Mutating a nanobody against a Flavobacterium cupin domain protein

The target was a cupin domain protein from Flavobacterium.

Target sequence: MAIKEAIAELELKGDPVAKLMHKGIAFKVIVLAFKKGMTLKEHKTSVPTKLTVMNGKVNYIGASWNKIIDKYEEFDIPLEEIHAVEALEDSLCILIQGYRN

Starting nanobody sequence: QVQLVESGGGLVQAGGSLRLSCAASGFPIRFRSMGWYRQAPGKQRELVAAIRPSGTTEYGDSVKGRFTISRGNAKNTVYLQMNSLSVEDTAVYYCARANPYATRLRNPGNYDYWGQGTQVTVSS

A model of the two together, with the target as the first chain:
Amino acid sequence: MAIKEAIAELELKGDPVAKLMHKGIAFKVIVLAFKKGMTLKEHKTSVPTKLTVMNGKVNYIGASWNKIIDKYEEFDIPLEEIHAVEALEDSLCILIQGYRN
Amino acid sequence: QVQLVESGGGLVQAGGSLRLSCAASGFPIRFRSMGWYRQAPGKQRELVAAIRPSGTTEYGDSVKGRFTISRGNAKNTVYLQMNSLSVEDTAVYYCARANPYATRLRNPGNYDYWGQGTQVTVSS
């Protein structure tokens, strides 16, 4: 129900919604939902993370560069680099995250 | 400490041009939507222009086609080029930083930091 819950909560909140879809021994799966124009605030990612866009379009903003990630595309988030994510459309993303060794 | 410092205001004749600058410190502007607002005497503060991290821009209806917002990420500075100025453009111009979650940049409540403003006066 994580996708349905994320979409429903997004309509009530003013910020991006993250919902845990799966927590396993080796990895987690997180649903990330945006309305157009929302930005996931700048931060660093310390564990292996793959972002996949299931619907919409997002802009990955690194320290000195950016990459537009379209529907059905995947992107490996660089470790330990400050970044933000901006939704260019209403977007639904899946994060697959490992754990720290 | 976050700071936004506007400059470039002044007196200009109608039909003229000015370029405003907003030097930001304490945060990298490349990650945030930034905006220019103005307030004329007796009027509410209104959006002039806004720019998103993607470079997407938005303008107030009365300035569209005459004003251009831009930014220099290396200089951490937001600019407003103002062309074809008229007396109705006379106002204090404010630089502002949007909350990262803001979807509507025309809502001044979506901004978490404001500069002190710079006066622009257009004479006929």

All structures and binding outcomes described here were computed predictions, and none was measured in an experiment.

Variant 1. The R30S mutation in the nanobody's CDR1 (residues are numbered sequentially along each chain) seemed to hurt predicted binding. It replaced a long, positively charged side chain with a short hydroxyl-bearing one. Neither the variant nor the starting nanobody could be placed reliably on the target, so no contact explained the difference. The starting sequence remained the working design.

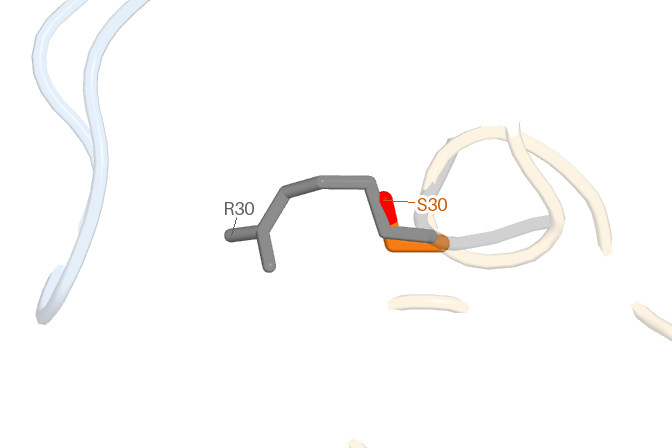
R30S is shown with the old binder laid onto the new pose, the old side chain in gray and the new in orange; target residues, blue in other close-ups, are too distant to appear. Each close-up shows one of several predicted models, with close polar atoms joined by dashes; only those that persist from model to model count as bonds in the text.

Variant 2. Following P53F in CDR2, the target was predicted to be bound less well than by the working design. Phenylalanine offered a large aromatic surface but removed the backbone restraint of proline. The binding pose was uncertain with either residue, and the nanobody kept Pro53.

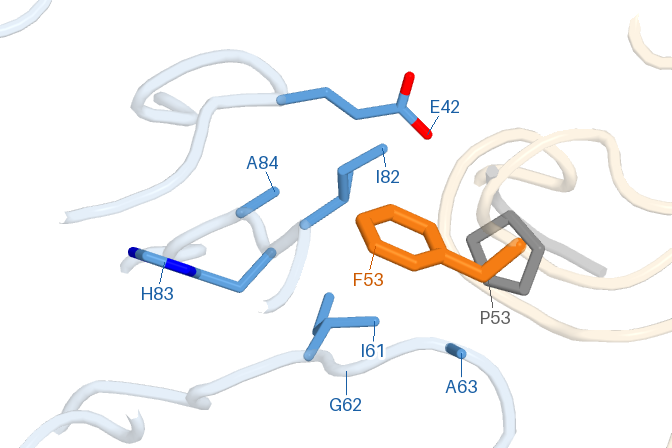
P53F is shown near target residues including Glu42, Ile61 and Ile82, with the old binder laid onto the new pose.

Variant 3. According to the prediction, the S54A variant bound the target less well than the working design. This CDR2 mutation removed only a hydroxyl group. With no dependable pose before or after, the decline could not be traced to a lost hydrogen bond, and the mutation was dropped.

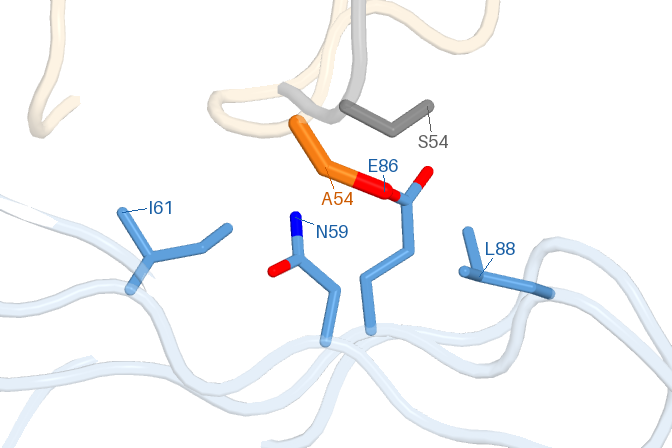
S54A is shown with target residues Asn59, Ile61, Glu86 and Leu88.

Variant 4. With R30Q and F31M together in CDR1, predicted affinity went down. Glutamine kept some polarity without arginine's charge, while methionine replaced a rigid aromatic ring with a flexible hydrophobic chain. The placement remained unresolved, and the two effects could not be separated. Neither mutation was kept.

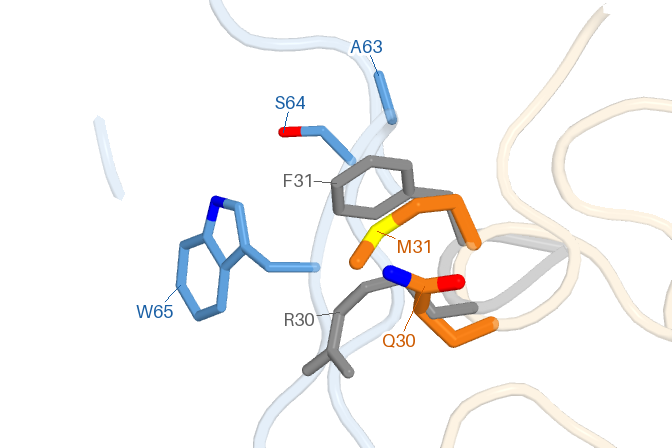
R30Q and F31M are shown with target residues Ala63, Ser64 and Trp65, the old binder superposed on the new pose.

Variant 5. Given P53K and S54N, the variant was expected to fall short of the working design in binding the target. The pair put a positive charge and an amide side by side in CDR2. No trustworthy contacts emerged to account for the result, and the working design stayed as it was.

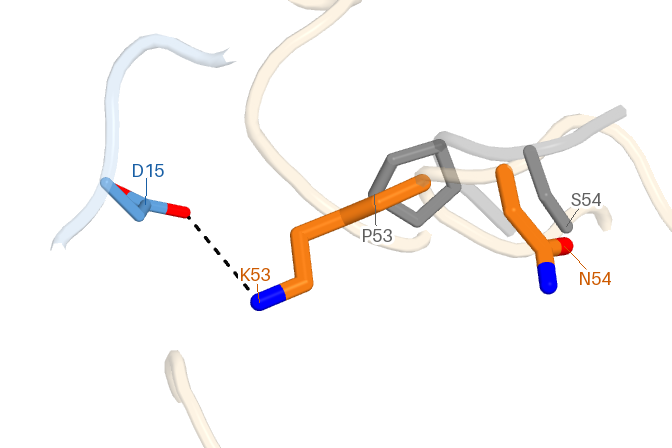
P53K and S54N are shown with target Asp15, the old binder laid onto the new pose.

Variant 6. On its own, S54N appeared to weaken modelled binding. The pose was again uncertain, so the structural cause was unknown. The comparison did show that asparagine at this CDR2 position was unfavorable even without the neighboring lysine, and it was set aside.

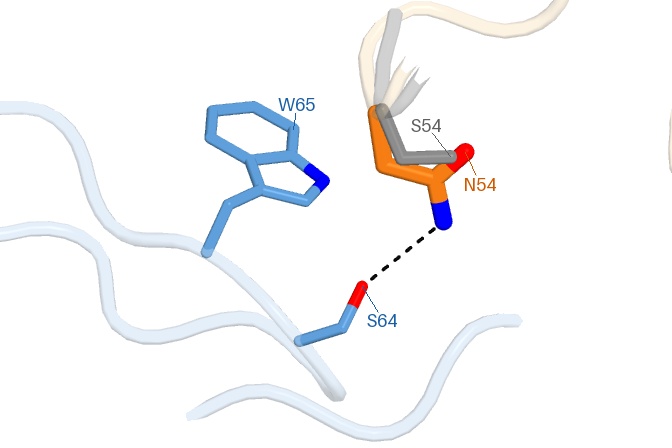
S54N is shown with target residues Ser64 and Trp65, the old binder superposed on the new pose.

Variant 7. After A102N and T103W in CDR3, the target was predicted to be held more weakly than by the working design. Both side chains grew, one into an amide and the other into a bulky indole. The added surface did not produce a well-defined complex, and both mutations were discarded.

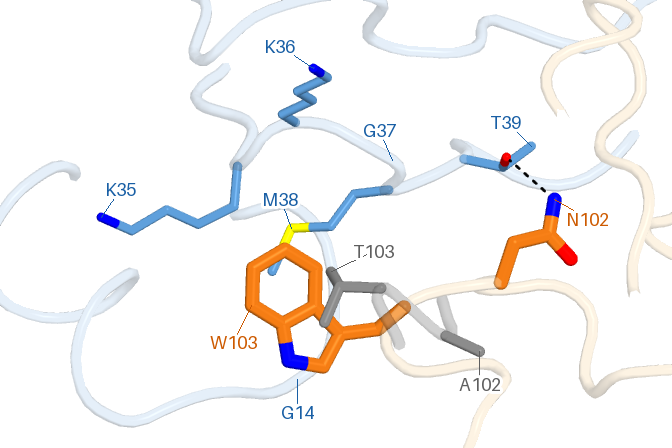
A102N and T103W are shown with target Gly14 and the stretch from Lys35 to Thr39.

Variant 8. The prediction for P53R with S54K was poorer binding than that of the working design. Together with the nanobody's Arg52, these mutations made a run of positive residues in CDR2. Such residues can pair with carboxylates, but no reliable pose showed them doing so. The pair was not carried forward.

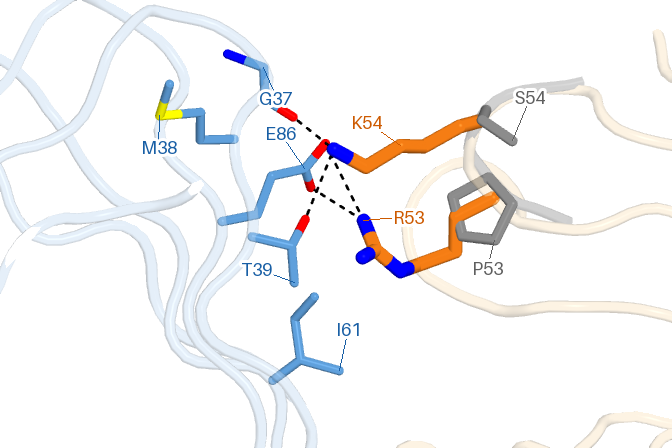
P53R and S54K are shown near target residues including Met38, Ile61 and Glu86, with the old binder laid onto the new pose.

Variant 9. For F31Y in CDR1 combined with R52S in CDR2, computed affinity fell. The first mutation added a hydroxyl to an aromatic ring, and the second removed a long, charged side chain. The interface remained undefined and neither mutation was tested alone, so the cause stayed open. Both were rejected.

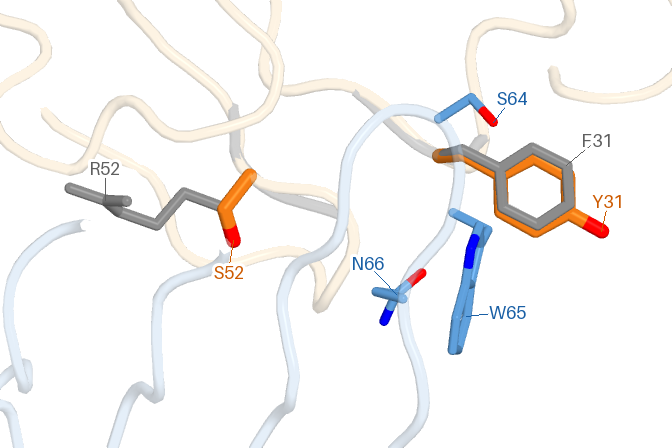
F31Y and R52S are shown with target residues Ser64, Trp65 and Asn66, the old binder superposed on the new pose.

Variant 10. With P53E in CDR2 and Y101D in CDR3, the variant was expected to bind less well than the working design. Two ring-containing residues gave way to carboxylates. Added negative charge settled the pose no more than added positive charge had, and the starting sequence was still the working design.

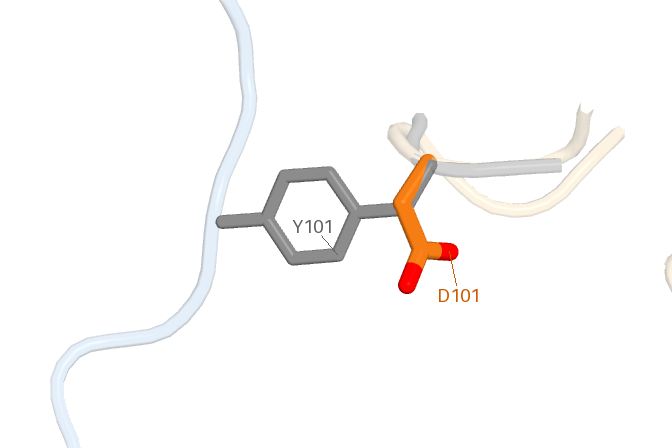
Y101D is shown with the old binder laid onto the new pose and no target residue close enough to be drawn.

Variant 11. The R32Y mutation in CDR1 seemed to help predicted binding greatly. With Arg32 the nanobody had no reliable placement, whereas with Tyr32 it took up a defined pose in which the tyrosine packed against Glu42, in a target loop, and formed a hydrogen bond to it. Arginine might look like the natural partner for a glutamate, but charge complementarity was evidently not enough. Tyrosine probably suited the site because it combined a rigid packing surface with a hydrogen-bonding group. As the only mutation, R32Y accounted for the gain, and it entered the working design.

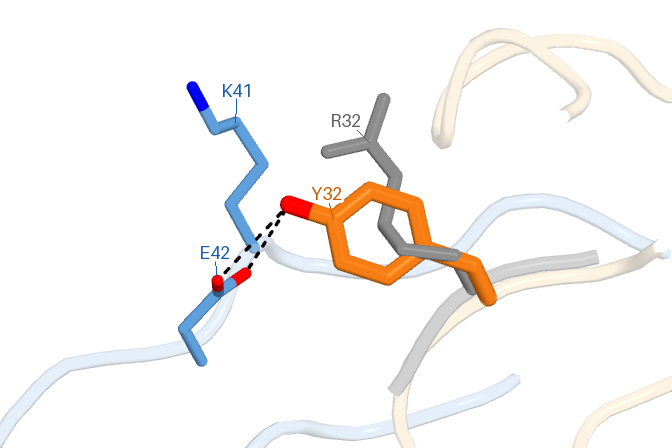
R32Y is shown with target residues Lys41 and Glu42.

Variant 12. Following P28S in CDR1 and S54H in CDR2, the target was predicted to be bound better than by the working design. Nanobody position 28 made no consistent target contact as either proline or serine. Ser54 had formed a hydrogen bond through its backbone to Glu86, on a target strand. His54 kept that bond, added a side-chain hydrogen bond to the same glutamate, and packed against target Glu86 and Leu88. The imidazole ring, both polar and flat, was thus a plausible source of the gain, although an indirect effect of P28S on CDR1 could not be excluded. Both mutations were carried forward.

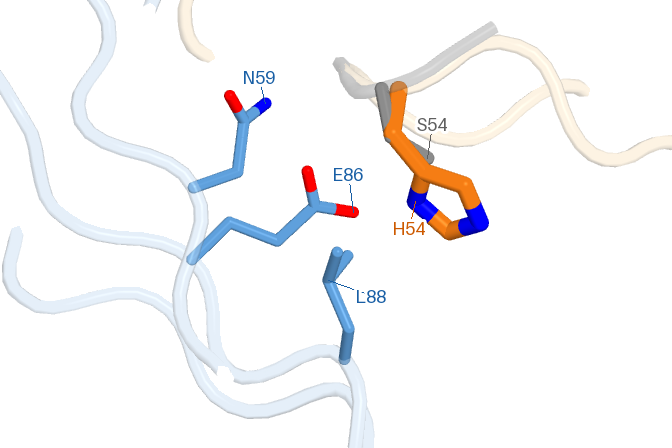
S54H is shown with target residues Asn59, Glu86 and Leu88.

Variant 13. According to the prediction, the variant carrying A98K and T103S in CDR3 bound better than the working design. The nanobody's Ala98 had made no lasting contact, but the longer Lys98 reached the backbone of target Gly37 and formed a hydrogen bond. Thr103 had rested against target Met38, and Ser103 exchanged that packing for a hydrogen bond to the backbone of target Lys36. Elsewhere, the nanobody's Arg30 gained packing against target Trp65. The backbone in this stretch of the target appeared to offer partners for polar side chains, though the benefit could not be divided between the mutations. Both joined the working design.

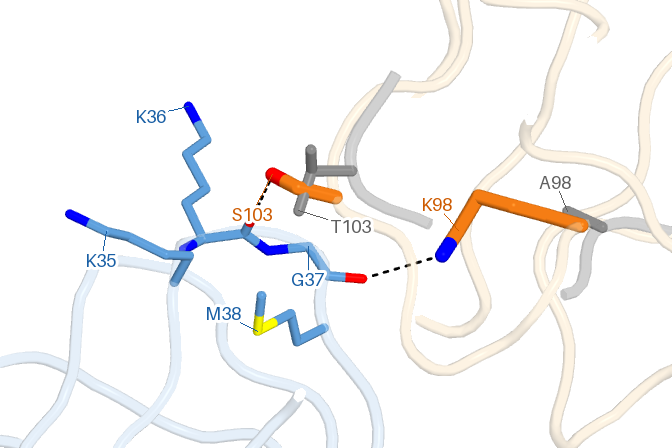
A98K and T103S are shown with target residues Lys35, Lys36, Gly37 and Met38.

Variant 14. With F31I in CDR1 and P100S in CDR3, predicted affinity dropped sharply. In the working design, Phe31 lay against target Glu42, Ile61, Gly62, Ile82, His83 and Ala84. The nanobody's Pro100 packed against the strand residues Thr39 and Lys41 of the target and shared a backbone-to-backbone hydrogen bond with Thr39. The variant had no dependable pose. Isoleucine may have been unable to cover the surface reached by the phenyl ring, and serine may have loosened a loop that proline had held in shape. Either could have caused the loss, and neither was kept.

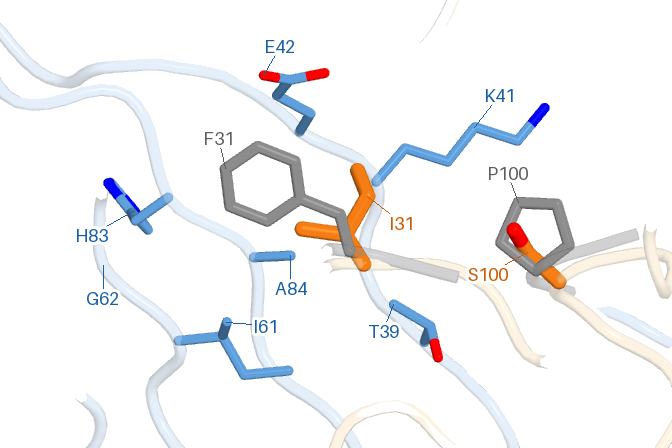
F31I and P100S are shown near target residues including Thr39, Lys41, Glu42, Ile61 and His83.

Variant 15. Given R30E in CDR1 and H54A in CDR2, the variant was expected to fall far short of the working design in binding. The nanobody's Arg30 had stretched along target Ile61, Ala63, Ser64 and Trp65, forming hydrogen bonds to the backbone of Gly62, Ala63 and Trp65. Glutamate is shorter and its carboxylate cannot donate hydrogen bonds to backbone carbonyls, so it was probably a poor match for that loop. Alanine, meanwhile, lacked the ring with which His54 had engaged target Glu86 and Leu88. With both side chains changed, the placement became uncertain, and the variant was discarded.

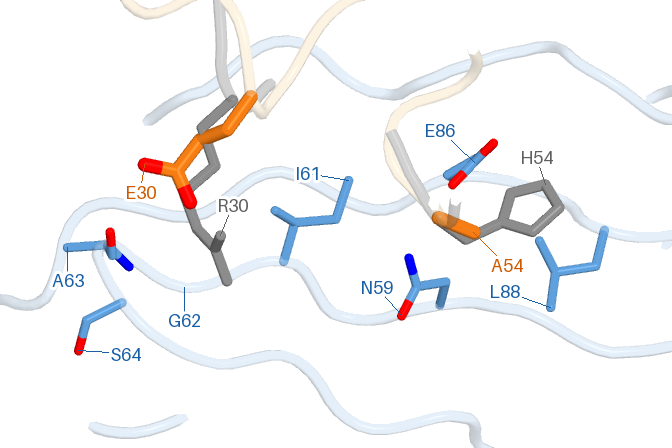
R30E and H54A are shown near target residues including Ile61, Ala63, Glu86 and Leu88, with the variant laid onto the earlier design's pose.

Variant 16. The combination of Y32N in CDR1 and Y101I in CDR3 seemed to damage predicted binding severely. The nanobody's Tyr32 had supplied packing and a hydrogen bond at target Glu42, while Tyr101 had lain against target Asp15, Pro16 and Lys41. Asparagine retained polarity and isoleucine retained hydrophobicity, yet the complex was no longer well defined. This suggested that the reach or flat face of tyrosine mattered at one or both sites. The working design kept both tyrosines.

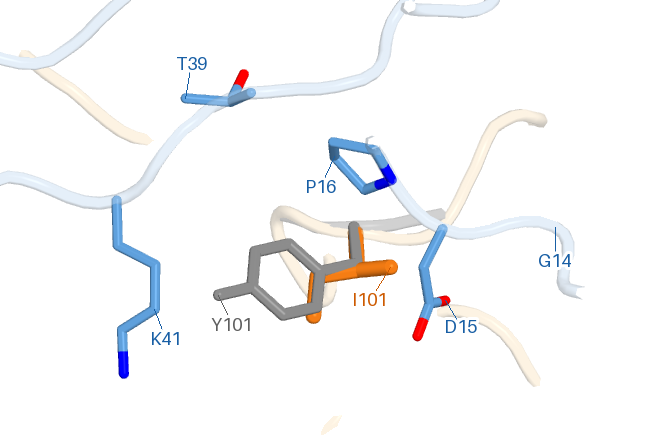
Y101I is shown near target residues including Asp15, Pro16 and Lys41, with the variant laid onto the earlier design's pose.

Variant 17. After F31I and Y101I, the target was predicted to be bound far more weakly than by the working design. The mutations removed the CDR1 ring that had sat among target Ile61, Ile82 and their neighbors, and the CDR3 ring that had met target Pro16 and Lys41. No reliable pose remained. A branched aliphatic side chain may have been a poor substitute for an aromatic one, but each isoleucine had appeared only alongside another mutation, so its individual cost was unknown. The pair was rejected.

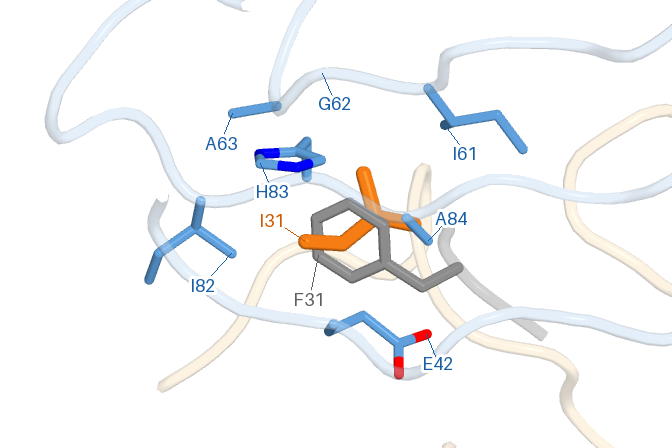
F31I is shown near target residues including Glu42, Ile61, Ile82, His83 and Ala84.

Variant 18. The prediction for Y32R in CDR1 with A102L in CDR3 was much poorer binding than that of the working design. The nanobody's Ala102 had only grazed target Gly37 and Met38, and with the pose now unresolved there was no telling whether leucine could fit there. Restoring Arg32 removed the tyrosine that had engaged target Glu42. That reversal may have been enough, since every earlier design with Arg32 had also lacked a dependable pose, although leucine could have contributed. Neither mutation was retained.

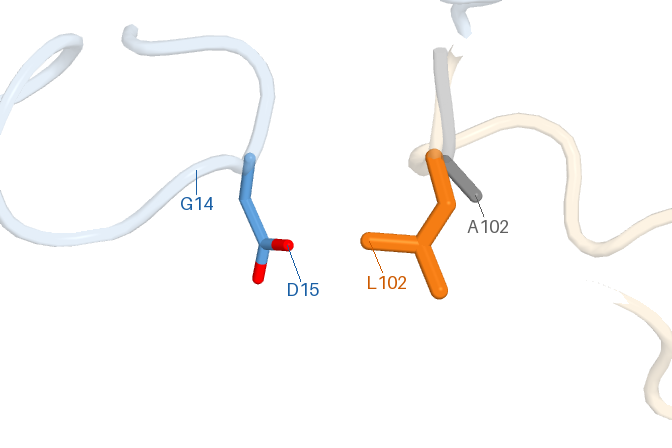
A102L is shown with target residues Gly14 and Asp15, the variant superposed on the earlier design's pose.

Variant 19. For Y32K in CDR1 with K98Q in CDR3, computed affinity fell steeply. The working design had used Tyr32 to engage target Glu42 and Lys98 to reach the backbone of target Gly37, whereas the variant could not be placed with any certainty. Lysine at position 32, like arginine, offered a flexible positive side chain where a ring seemed to be preferred. Glutamine at position 98 could still donate a hydrogen bond, but it was shorter and uncharged. The effects could not be separated, and both mutations were dropped.

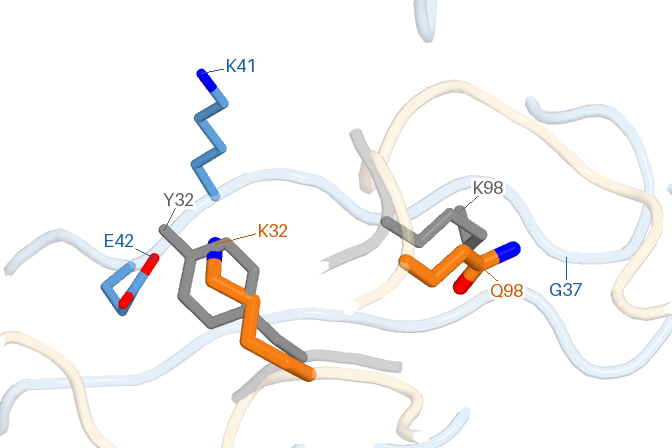
Y32K and K98Q are shown with target residues Gly37, Lys41 and Glu42.

The best design overall was variant 13, which carried P28S, R32Y, S54H, A98K and T103S. It was predicted to bind far better than the starting nanobody, and its interface was modelled with confidence.

Final nanobody sequence: QVQLVESGGGLVQAGGSLRLSCAASGFSIRFYSMGWYRQAPGKQRELVAAIRPHGTTEYGDSVKGRFTISRGNAKNTVYLQMNSLSVEDTAVYYCARKNPYASRLRNPGNYDYWGQGTQVTVSS

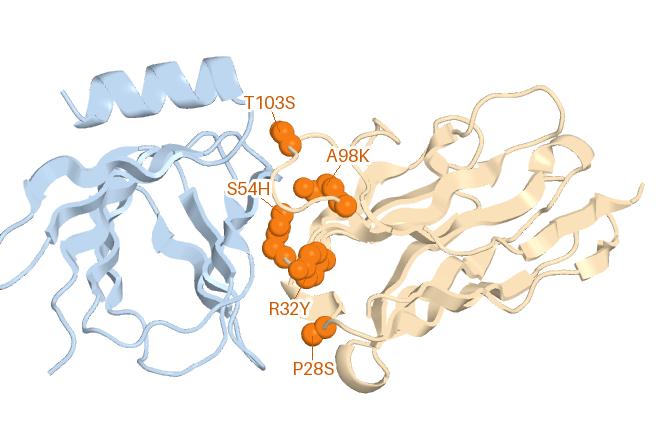
The whole final complex is shown with the target in pale blue, the nanobody in pale orange and the side chains that differ from the start as orange spheres.

For this target, the predictions favored a CDR1 with arginine at position 30, phenylalanine at 31 and tyrosine at 32. Arg30 supplied a long hydrogen-bond donor for the target backbone between Gly62 and Trp65, and Phe31 supplied an aromatic surface for the patch around target Ile61 and Ile82. Tyr32, which both packed against and bonded to target Glu42, had the strongest support, because it alone turned an uncertain complex into a defined one.

In CDR2, the favored design set Pro53 against target Ile61 and Glu86, and the polar ring of His54 against target Glu86 and Leu88. In CDR3, it used the donors Lys98 and Ser103 to meet the target backbone at Gly37 and Lys36, Pro100 to lie along the target strand at Thr39, and the ring of Tyr101 to cover target Asp15, Pro16 and Lys41. These preferences rested largely on modelled contacts and paired mutations, and so were less certain individually.

The predictions argued against combinations that replaced the aromatic rings at nanobody positions 31, 32 and 101, or that removed Arg30 and His54 together. They also gave no support to placing a positive residue at position 32 simply because the target presented a glutamate there. What they favored was aromatic packing combined with well-placed hydrogen bonds, both to the target's glutamates and to its exposed backbone.